Researcher: The target is the DUF5103 domain-containing protein from Akkermansia.

Target sequence: MKKIFRYLVLLASLSLHAVAWGDMADNGVECSVVMEKTEFDARAAFPDFKLVFTNKGEKTVRLFDDFYPLKDNGPNIFIKIFQKQTRGQKKEAAWYNPRYQIERGRFLNFIALKPGEKHEVLIKDAYLLMLYLKPFRRLINGENYELEVSFHDGYGDPGVRRKYVGRKDFSVVDQSPWR

Starting minibinder: MSEEKRKEAKDFLEEARNSLLKIKEDYEGEEAEERLDDLKPEIAVQLTSRFGKEALPELFDIVEEVES

Predicted structure:
């Protein structure tokens, strides 16, 4: 009886995580994208945004704390834009090249994220996405998009690769009040 | 931005255009794409560092023209 109850509780816990959030990692850390504006000019540089890691679990989580800008060693961050389609499907419109990754074993930095704590990271190199837009090389006025940001942490939990994913909808509009 | 700085930005962007065009002249297919994808972010980072994000729309136009 006790073994069956433990098994049922474990299965229910796993099912709840799988159903509730695509953006929550197995360790209870939620990754979200925060943007000040979600309506943009089609030709403007893609704005800065924040990644917010929230520990909604019961244990302290160690995060690899190197989200470094792309100009130096490339971060463990992968940024994608999907164009939303009329039937709820998504089509990849842009992706960021992950060629600039940190060399292993040099200057590893970590933070301890306690239950209920948040950690915010400002992403300032999102403008590079505009270099990889396809097929039109630009965001299209009147269209709706999803920003997807993934952070790959191979160091915070030894022997475990964790992937944190945040998503945010945005749209493209003509922001010229006088045409 | 000063007139001198504006001219420097124009010169930088023209050099960037020529470098991207030379890749398309010298290489084809997947190799050209890889070399363009490697160079584009380097140009964008340097442009932003020297002249600010306000210069980026002109670079985006150049990339669109070169890759069309």
């Amino acid at each position: 009886m006790k073994k069956i109850f433990r098994y049922l509780v474990l299965l229910a816990s796993l099912s709840l995580h799988a159903v509730a959030w695509g953006d929550m990692a197995d360790n209870g850390v939620e990754c979200s994208v925060v943007m000040e504006k979600t309506e943009f000019d089609a030709r403007a540089a893609f704005p800065d945004f924040k990644l917010v890691f929230t520990n909604k679990g019961e244990k302290t989580v160690r995060l690899f704390d190197d989200f470094y800008p792309l100009k130096d060693n490339g971060p463990n961050i992968f940024i994608k834009i999907f164009q939303k389609q009329t039937r709820g499907q998504k089509k990849e419109a842009a992706w960021y090249n992950p060629r600039y990754q940190i060399e292993r074993g040099r200057f590893l930095n970590f933070i301890a994220l306690k239950p209920g704590e948040k950690h915010e990271v400002l992403i300032k190199d999102a403008y590079l996405l505009m270099l990889y837009l396809k097929p039109f090389r630009r965001l299209i006025n009147g269209e709706n998009y999803e920003l997807e940001v993934s952070f790959h942490d191979g160091y915070g939990d030894p022997g475990v690769r964790r992937k944190y994913v945040g998503r945010k909808d945005f749209s493209v509009v003509d922001q010229s009040p006088w045409r | 931005m000063s007139e001198e700085k504006r001219k420097e930005a124009k010169d930088f962007l023209e050099e960037a255009r020529n470098s991207l065009l030379k890749i398309k002249e010298d290489y084809e297919g997947e190799e050209a794409e890889e070399r363009l994808d490697d160079l584009k972010p380097e140009i964008a980072v340097q442009l932003t560092s020297r002249f600010g994000k306000e210069a980026l729309p002109e670079l985006f136009d150049i990339v669109e023209e070169v890759e069309s």

Modeller: All structures and binding outcomes here are computed predictions, not measurements.

Researcher: What do Thr48Val in the binder's second helix and Phe60Leu in its third do?

Modeller: Together they are predicted to weaken binding. In the parent sequence, Thr48 rests against the target's Tyr127, and Phe60 against its Ala45, Met130 and Leu131. The candidate has no reliable placement. Perhaps this version of the interface depends on the large ring for hydrophobic contact.

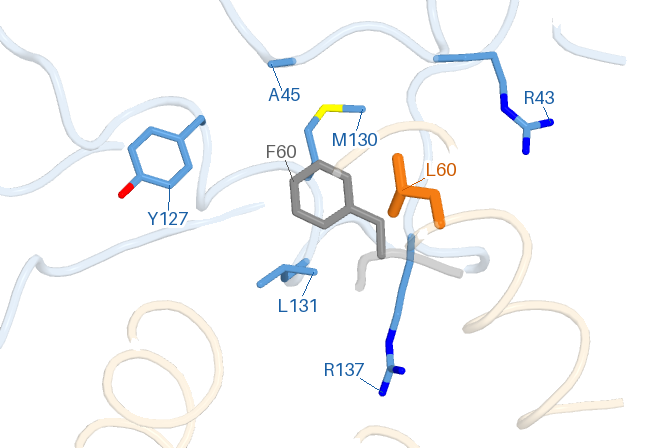
Phe60Leu near the target's Ala45, Met130 and Leu131, with the old side chain gray, the new one orange and target residues blue. In every panel, a dashed line is a polar contact in that particular model; the text goes by what most predictions agree on, which may be fewer bonds.

Researcher: And Glu34Met, Lys40Arg and Val45Trp, all in the second helix?

Modeller: Computed binding goes down. Glu34 has no steady partner in the parent, Lys40 hydrogen-bonds to the backbone of the target's Leu131, and Val45 touches its Lys71. The candidate's position is too uncertain to show which mutation matters.

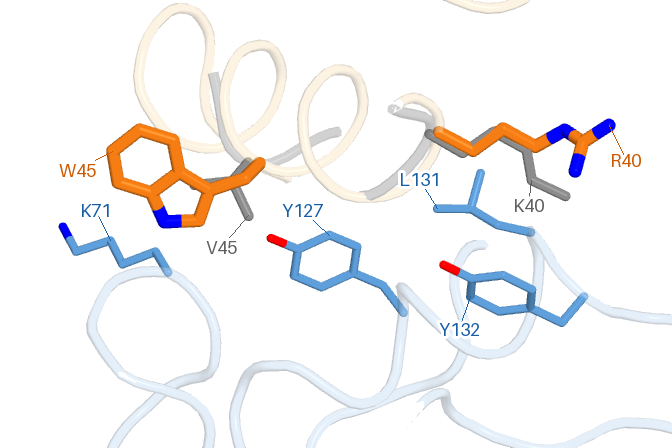
Lys40Arg and Val45Trp, laid onto the parent's pose, near the target's Lys71, Leu131 and Tyr132.

Researcher: What about Asp37Val and Lys40Arg with Val63Ile in the third helix?

Modeller: This is expected to be a much stronger binder. Val37 gives up aspartate's backbone hydrogen bond with the target's Tyr132 but lies against both Tyr132 and Lys134. Arg40 keeps the bond to the target's Leu131 backbone, adds one to Leu133 and leans on Phe136. Ile63 also meets Phe136, whereas valine only grazed Leu131. Elsewhere, the binder's Thr48 gains a hydrogen bond to the target's Tyr127.

Arginine's broad guanidinium group can bridge backbone carbonyls, and the added hydrophobic contact plausibly helps secure this target loop. No mutation earns the credit alone, but all three enter the parent sequence.

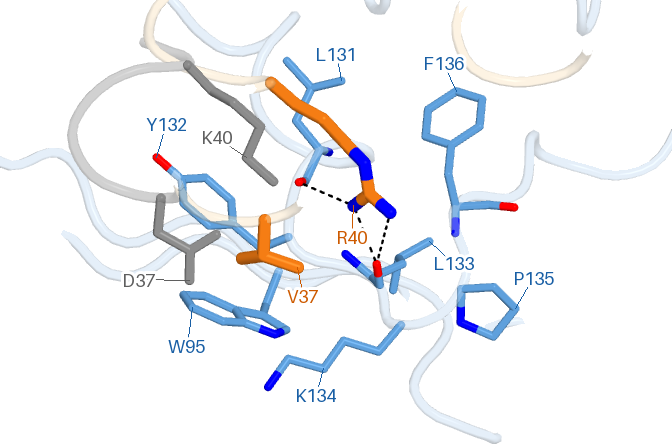
Lys40Arg and Asp37Val beside the target's Leu131, Tyr132, Leu133, Lys134 and Phe136.

Researcher: How do Glu58Lys and Glu67Val fare in the third helix?

Modeller: The candidate is inferior by the score. Glu58 only brushes the target's Arg43, and Lys58 finds no lasting partner. Val67 makes fuller contact with the target's Phe136, but the binder's Glu64 loses that ring, and hydrogen bonds to the target's Tyr127 and Arg138 disappear. Removing acidic groups near target arginines may also cost attraction.

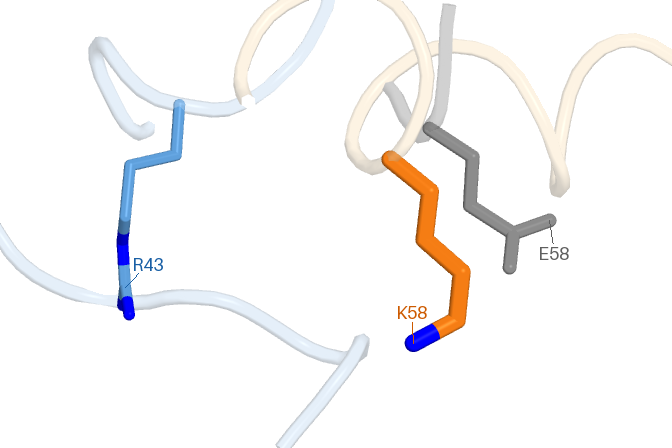
Glu58Lys with the target's Arg43.

Researcher: Suppose Glu34Met is paired with Glu67Thr?

Modeller: Computed binding drops sharply, with no dependable bound arrangement. The parent's Glu34 and Glu67 only skim the target's Lys134 and Phe136, respectively, so direct contacts hardly explain it. Lost negative charge is one possibility.

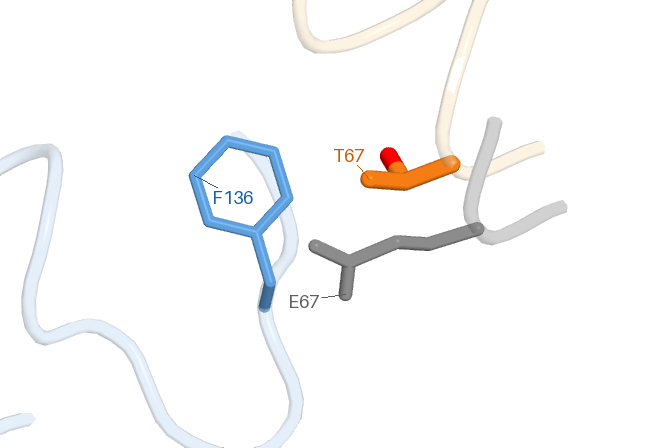
Glu67Thr near the target's Phe136.

Researcher: What happens with Val45Trp, Phe60Leu and Glu67Thr?

Modeller: They are predicted to weaken binding greatly. In the parent, Phe60 sits among the target's Ala45, Leu131 and Phe136, while Val45 and Glu67 make only glancing contact. The candidate cannot be placed reliably. It shares Glu67Thr with the previous one, which raises suspicion without isolating a cause.

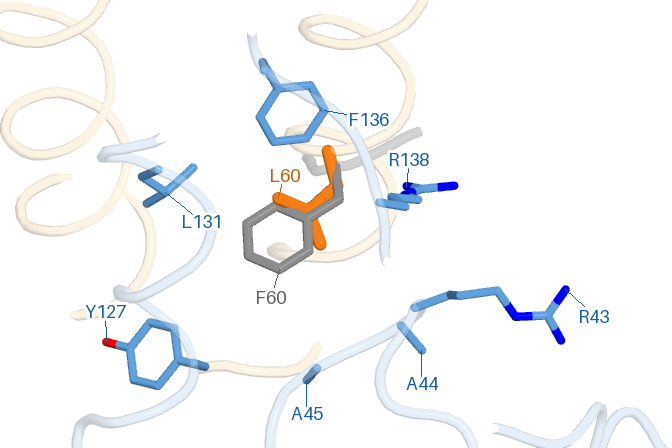
Phe60Leu among the target's Ala45, Leu131 and Phe136.

Researcher: And Arg40Tyr and Pro41Leu in the second helix, plus Asp61Glu in the third?

Modeller: The candidate is far inferior by the score, and its docking is unresolved. It replaces Arg40's grip on the target backbone, Pro41's contact with the target's Tyr132, and the aspartate that forms salt bridges with the target's Arg43 and Arg138. Glutamate keeps that charge, but tyrosine probably cannot copy arginine's hydrogen bonds.

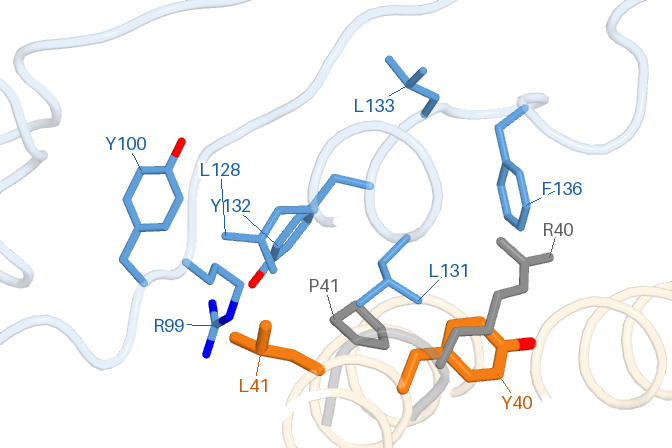
Arg40Tyr and Pro41Leu near the target's Leu131, Tyr132, Leu133 and Phe136.

Researcher: What do Glu30Asp and Arg40Asn do in the second helix?

Modeller: They give what is expected to be a much weaker binder, with no clear placement. Glu30 is only marginally in contact with the target's Lys134, and aspartate preserves its charge. Asparagine can donate hydrogen bonds, but may be too short to reach the target's Leu131 and Leu133 backbone as Arg40 does.

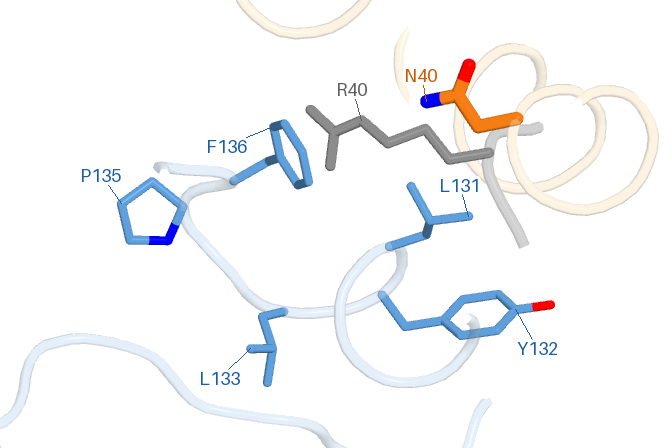
Arg40Asn by the target's Leu131, Leu133 and Phe136.

Researcher: How do Thr48Val and Phe60Leu behave in the current parent?

Modeller: Here they are predicted to strengthen binding. Val48 loses threonine's hydrogen bond to the target's Tyr127 but stays against the ring, which suits a nonpolar side chain. Leu60 retains the target's Phe136 while letting go of its Ala45 and Leu131. The binder's Asp38 also gains a salt bridge with the target's Arg99.

This same pair lowered computed binding in the starting sequence, so its effect depends on background. Possibly, with Arg40 and Ile63 engaging the target's Phe136, a smaller residue at 60 is enough. Both mutations are kept.

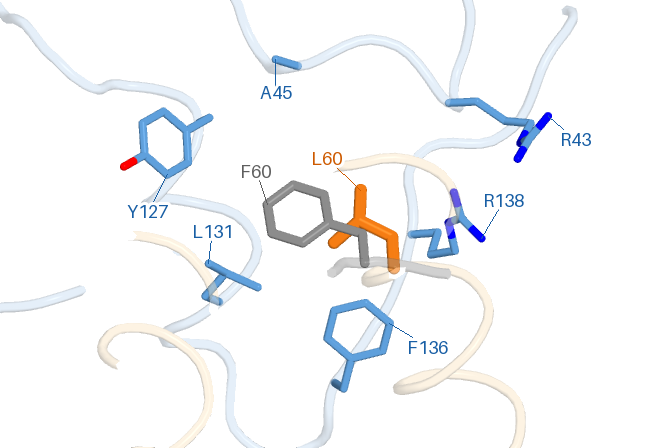
Phe60Leu with the target's Ala45, Leu131 and Phe136.

Researcher: What about Lys53Leu and Glu67Thr, both in the third helix?

Modeller: Computed binding falls steeply. The parent's Lys53 lies along the target's Tyr127, and Glu67 just reaches its Phe136. No trustworthy complex emerges. Leucine removes a positive charge near the target's Asp48, but Glu67Thr again confounds the reading.

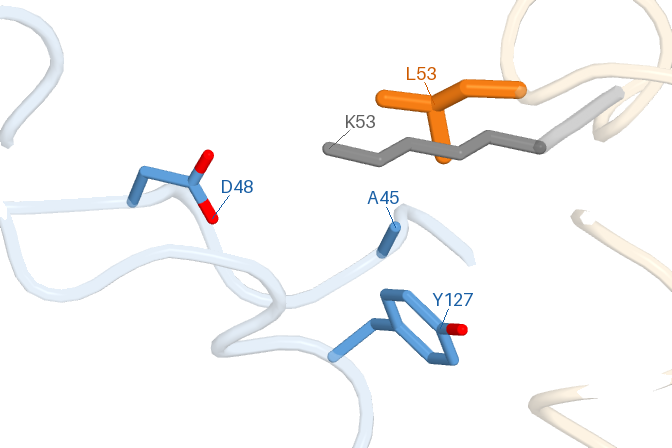
Lys53Leu, laid onto the parent's pose, near the target's Ala45, Asp48 and Tyr127.

Researcher: And Ala9Ile in the first helix with Val45Trp in the second?

Modeller: That candidate is superior by the score and becomes the parent sequence. Val45 contacts the target's Leu128, whereas Trp45 extends to its Lys71 and Asp125. A broad indole ring can cover the aliphatic parts of such charged residues. Position 9 has no steady target contact either way, though it could act through the fold. Tryptophan is the more visible explanation, but it is not isolated, and earlier candidates carrying it with other mutations scored lower.

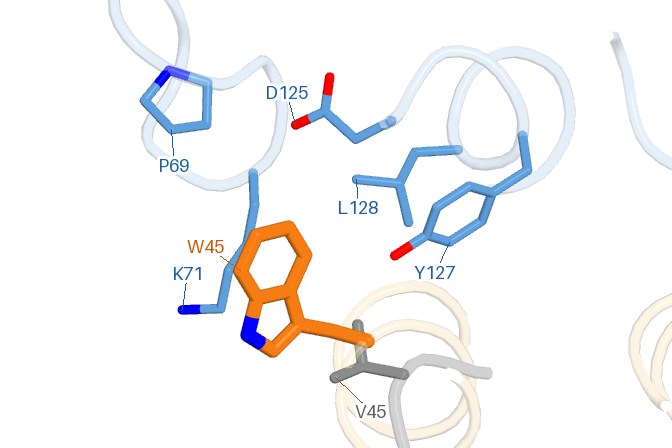
Val45Trp near the target's Lys71, Asp125 and Leu128.

Researcher: What comes of Arg40Phe with Leu56Trp in the third helix?

Modeller: The pair is predicted to weaken binding substantially. Phe40 has no side-chain donor for the target's Leu131 and Leu133 backbone and instead meets its Arg137. Trp56 keeps leucine's contacts with the target's Ala45 and Tyr127 and adds Ala44 and Leu131. But the binder shifts, and its Glu30, Glu33 and Val37 lose the target's Lys134, Pro135 and Tyr132, respectively. The new contacts apparently cannot make up for that.

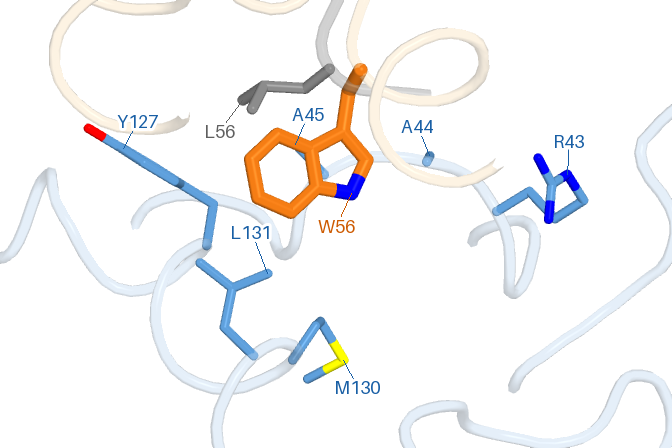
Leu56Trp among the target's Ala44, Ala45, Tyr127 and Leu131.

Researcher: How about Glu33Thr and Pro41Tyr in the second helix?

Modeller: The result is far inferior by the score. Position 33 moves from the target's Pro135 to its Lys134. Tyr41 keeps proline's contact with the target's Tyr132, trades Leu131 for Leu128 and hydrogen-bonds to the Lys71 backbone. Meanwhile, the binder's Glu30 loses its salt bridge with the target's Lys134, and the binder's Ala44 leaves the target's Tyr127. The bulky ring may disturb the helix's seating.

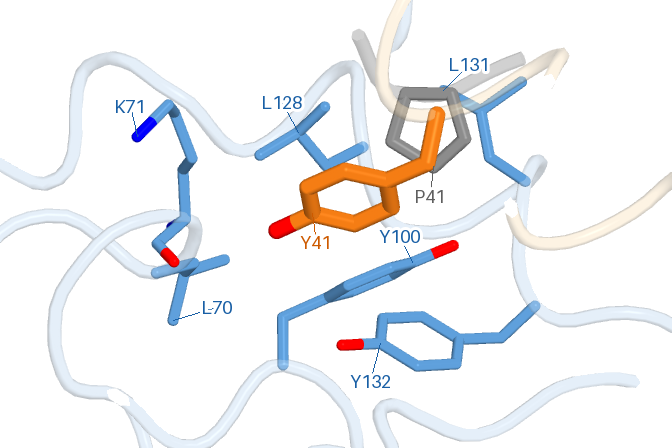
Pro41Tyr near the target's Lys71, Leu128, Leu131 and Tyr132.

Researcher: And Arg40Gln, Lys53Pro and Leu60Met together?

Modeller: Computed binding goes down heavily, and the binder has no settled position. Besides Arg40's hydrogen bonds, the parent has Lys53 forming a salt bridge with the target's Asp48 and a hydrogen bond to its Lys124 backbone. Proline can supply neither and may distort the helix. Methionine's fit at Leu60's site, by the target's Ala45 and Phe136, cannot be judged.

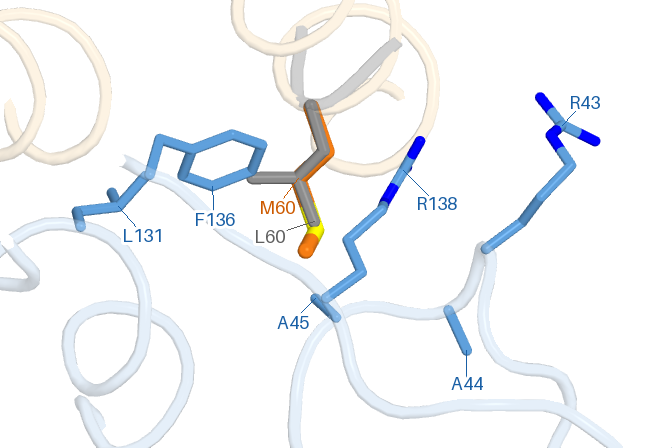
Leu60Met, laid onto the parent's pose, near the target's Ala45 and Phe136.

Researcher: What do Arg40Ile and Leu60Ser do?

Modeller: This is expected to be a far weaker binder, without a credible docking. Both parent residues touch the target's Phe136. Isoleucine's side chain cannot hydrogen-bond to the neighbouring backbone, and serine offers little hydrophobic surface, so both changes plausibly loosen that region.

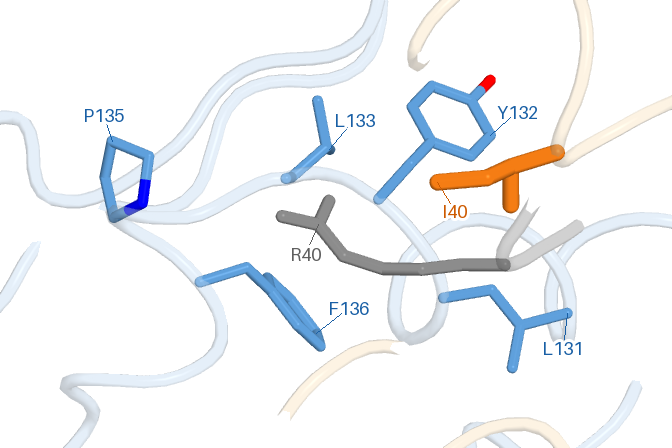
Arg40Ile beside the target's Leu131, Leu133 and Phe136.

Researcher: What about the binder's Ala44Thr, in the second helix, with Lys53Glu?

Modeller: They are predicted to weaken binding severely, leaving the arrangement uncertain. Both parent residues lie against the target's Tyr127. Branched threonine may crowd that ring, and glutamate would put a negative charge where lysine pairs with the target's Asp48.

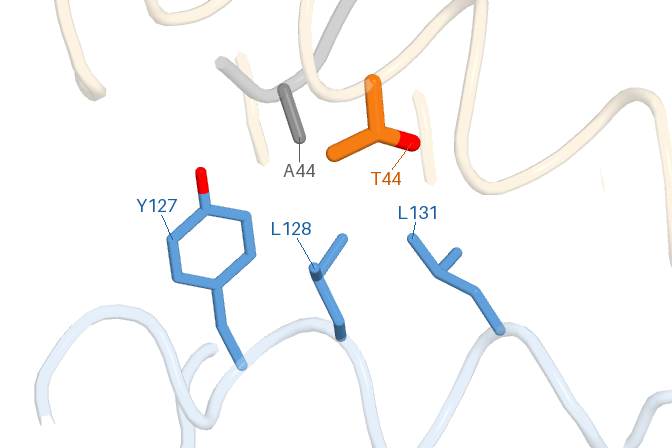
Ala44Thr near the target's Tyr127, Leu128 and Leu131.

Researcher: And Glu33Met, Arg40Ile and Glu64Tyr?

Modeller: Computed binding again plunges, with no convincing placement. In the parent, Glu33 touches the target's Pro135, while Glu64, in the third helix, contacts its Phe136 and pairs with its Arg138. Losing that charge pair along with Arg40's hydrogen bonds is a likely cause.

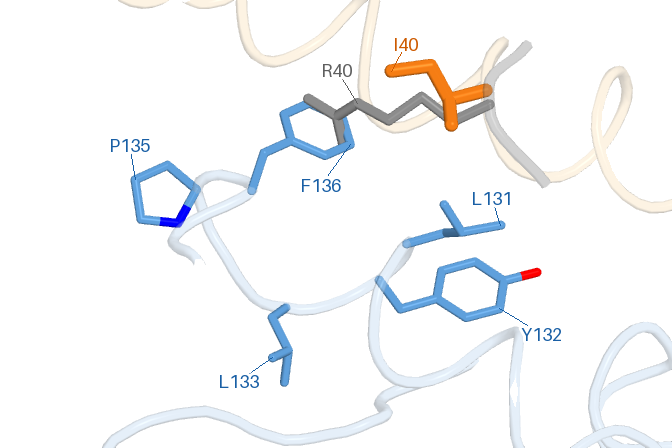
Arg40Ile with the target's Leu131, Leu133, Pro135 and Phe136.

Researcher: Which design is best overall?

Modeller: The one carrying Ala9Ile, Asp37Val, Lys40Arg, Val45Trp, Thr48Val, Phe60Leu and Val63Ile. It is expected to be a much stronger binder than the start, and its interface is predicted with confidence.

Final sequence: MSEEKRKEIKDFLEEARNSLLKIKEDYEGEEAEERLVDLRPEIAWQLVSRFGKEALPELLDIIEEVES

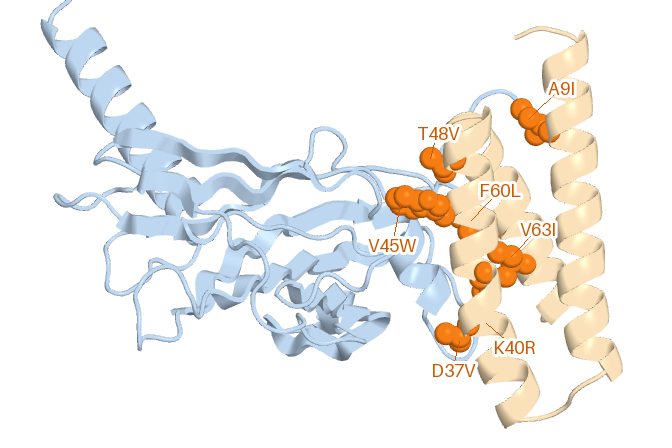
The final complex, with the target pale blue, the binder pale orange and side chains that differ from the start as orange spheres.

Researcher: So what does this target want from a binder?

Modeller: The predictions favor contact through the second and third helices, with arginine at binder position 40 hydrogen-bonding to the target's Leu131 and Leu133 backbone. Every candidate replacing that arginine scores far lower, though always with other mutations.

They also favor moderately sized nonpolar residues: the binder's Val37 and Pro41 at the target's Tyr132, its Ala44, Val48 and Leu56 at the target's Tyr127, and its Leu60 and Ile63 at the target's Phe136. A large ring is accommodated at binder position 45.

Complementary charges surround these. The binder's Lys53 pairs with the target's Asp48, Glu30 and Glu34 with its Lys134, Glu42 with its Lys71, Asp61 with its Arg43 and Arg138, and Glu64 with its Arg138.

Within the limits of combined mutations, the predictions argue against replacing the binder's Arg40, Lys53 or Glu67, against bulky rings at 41 or 56, and against serine at 60. They also caution against judging a mutation from one background alone.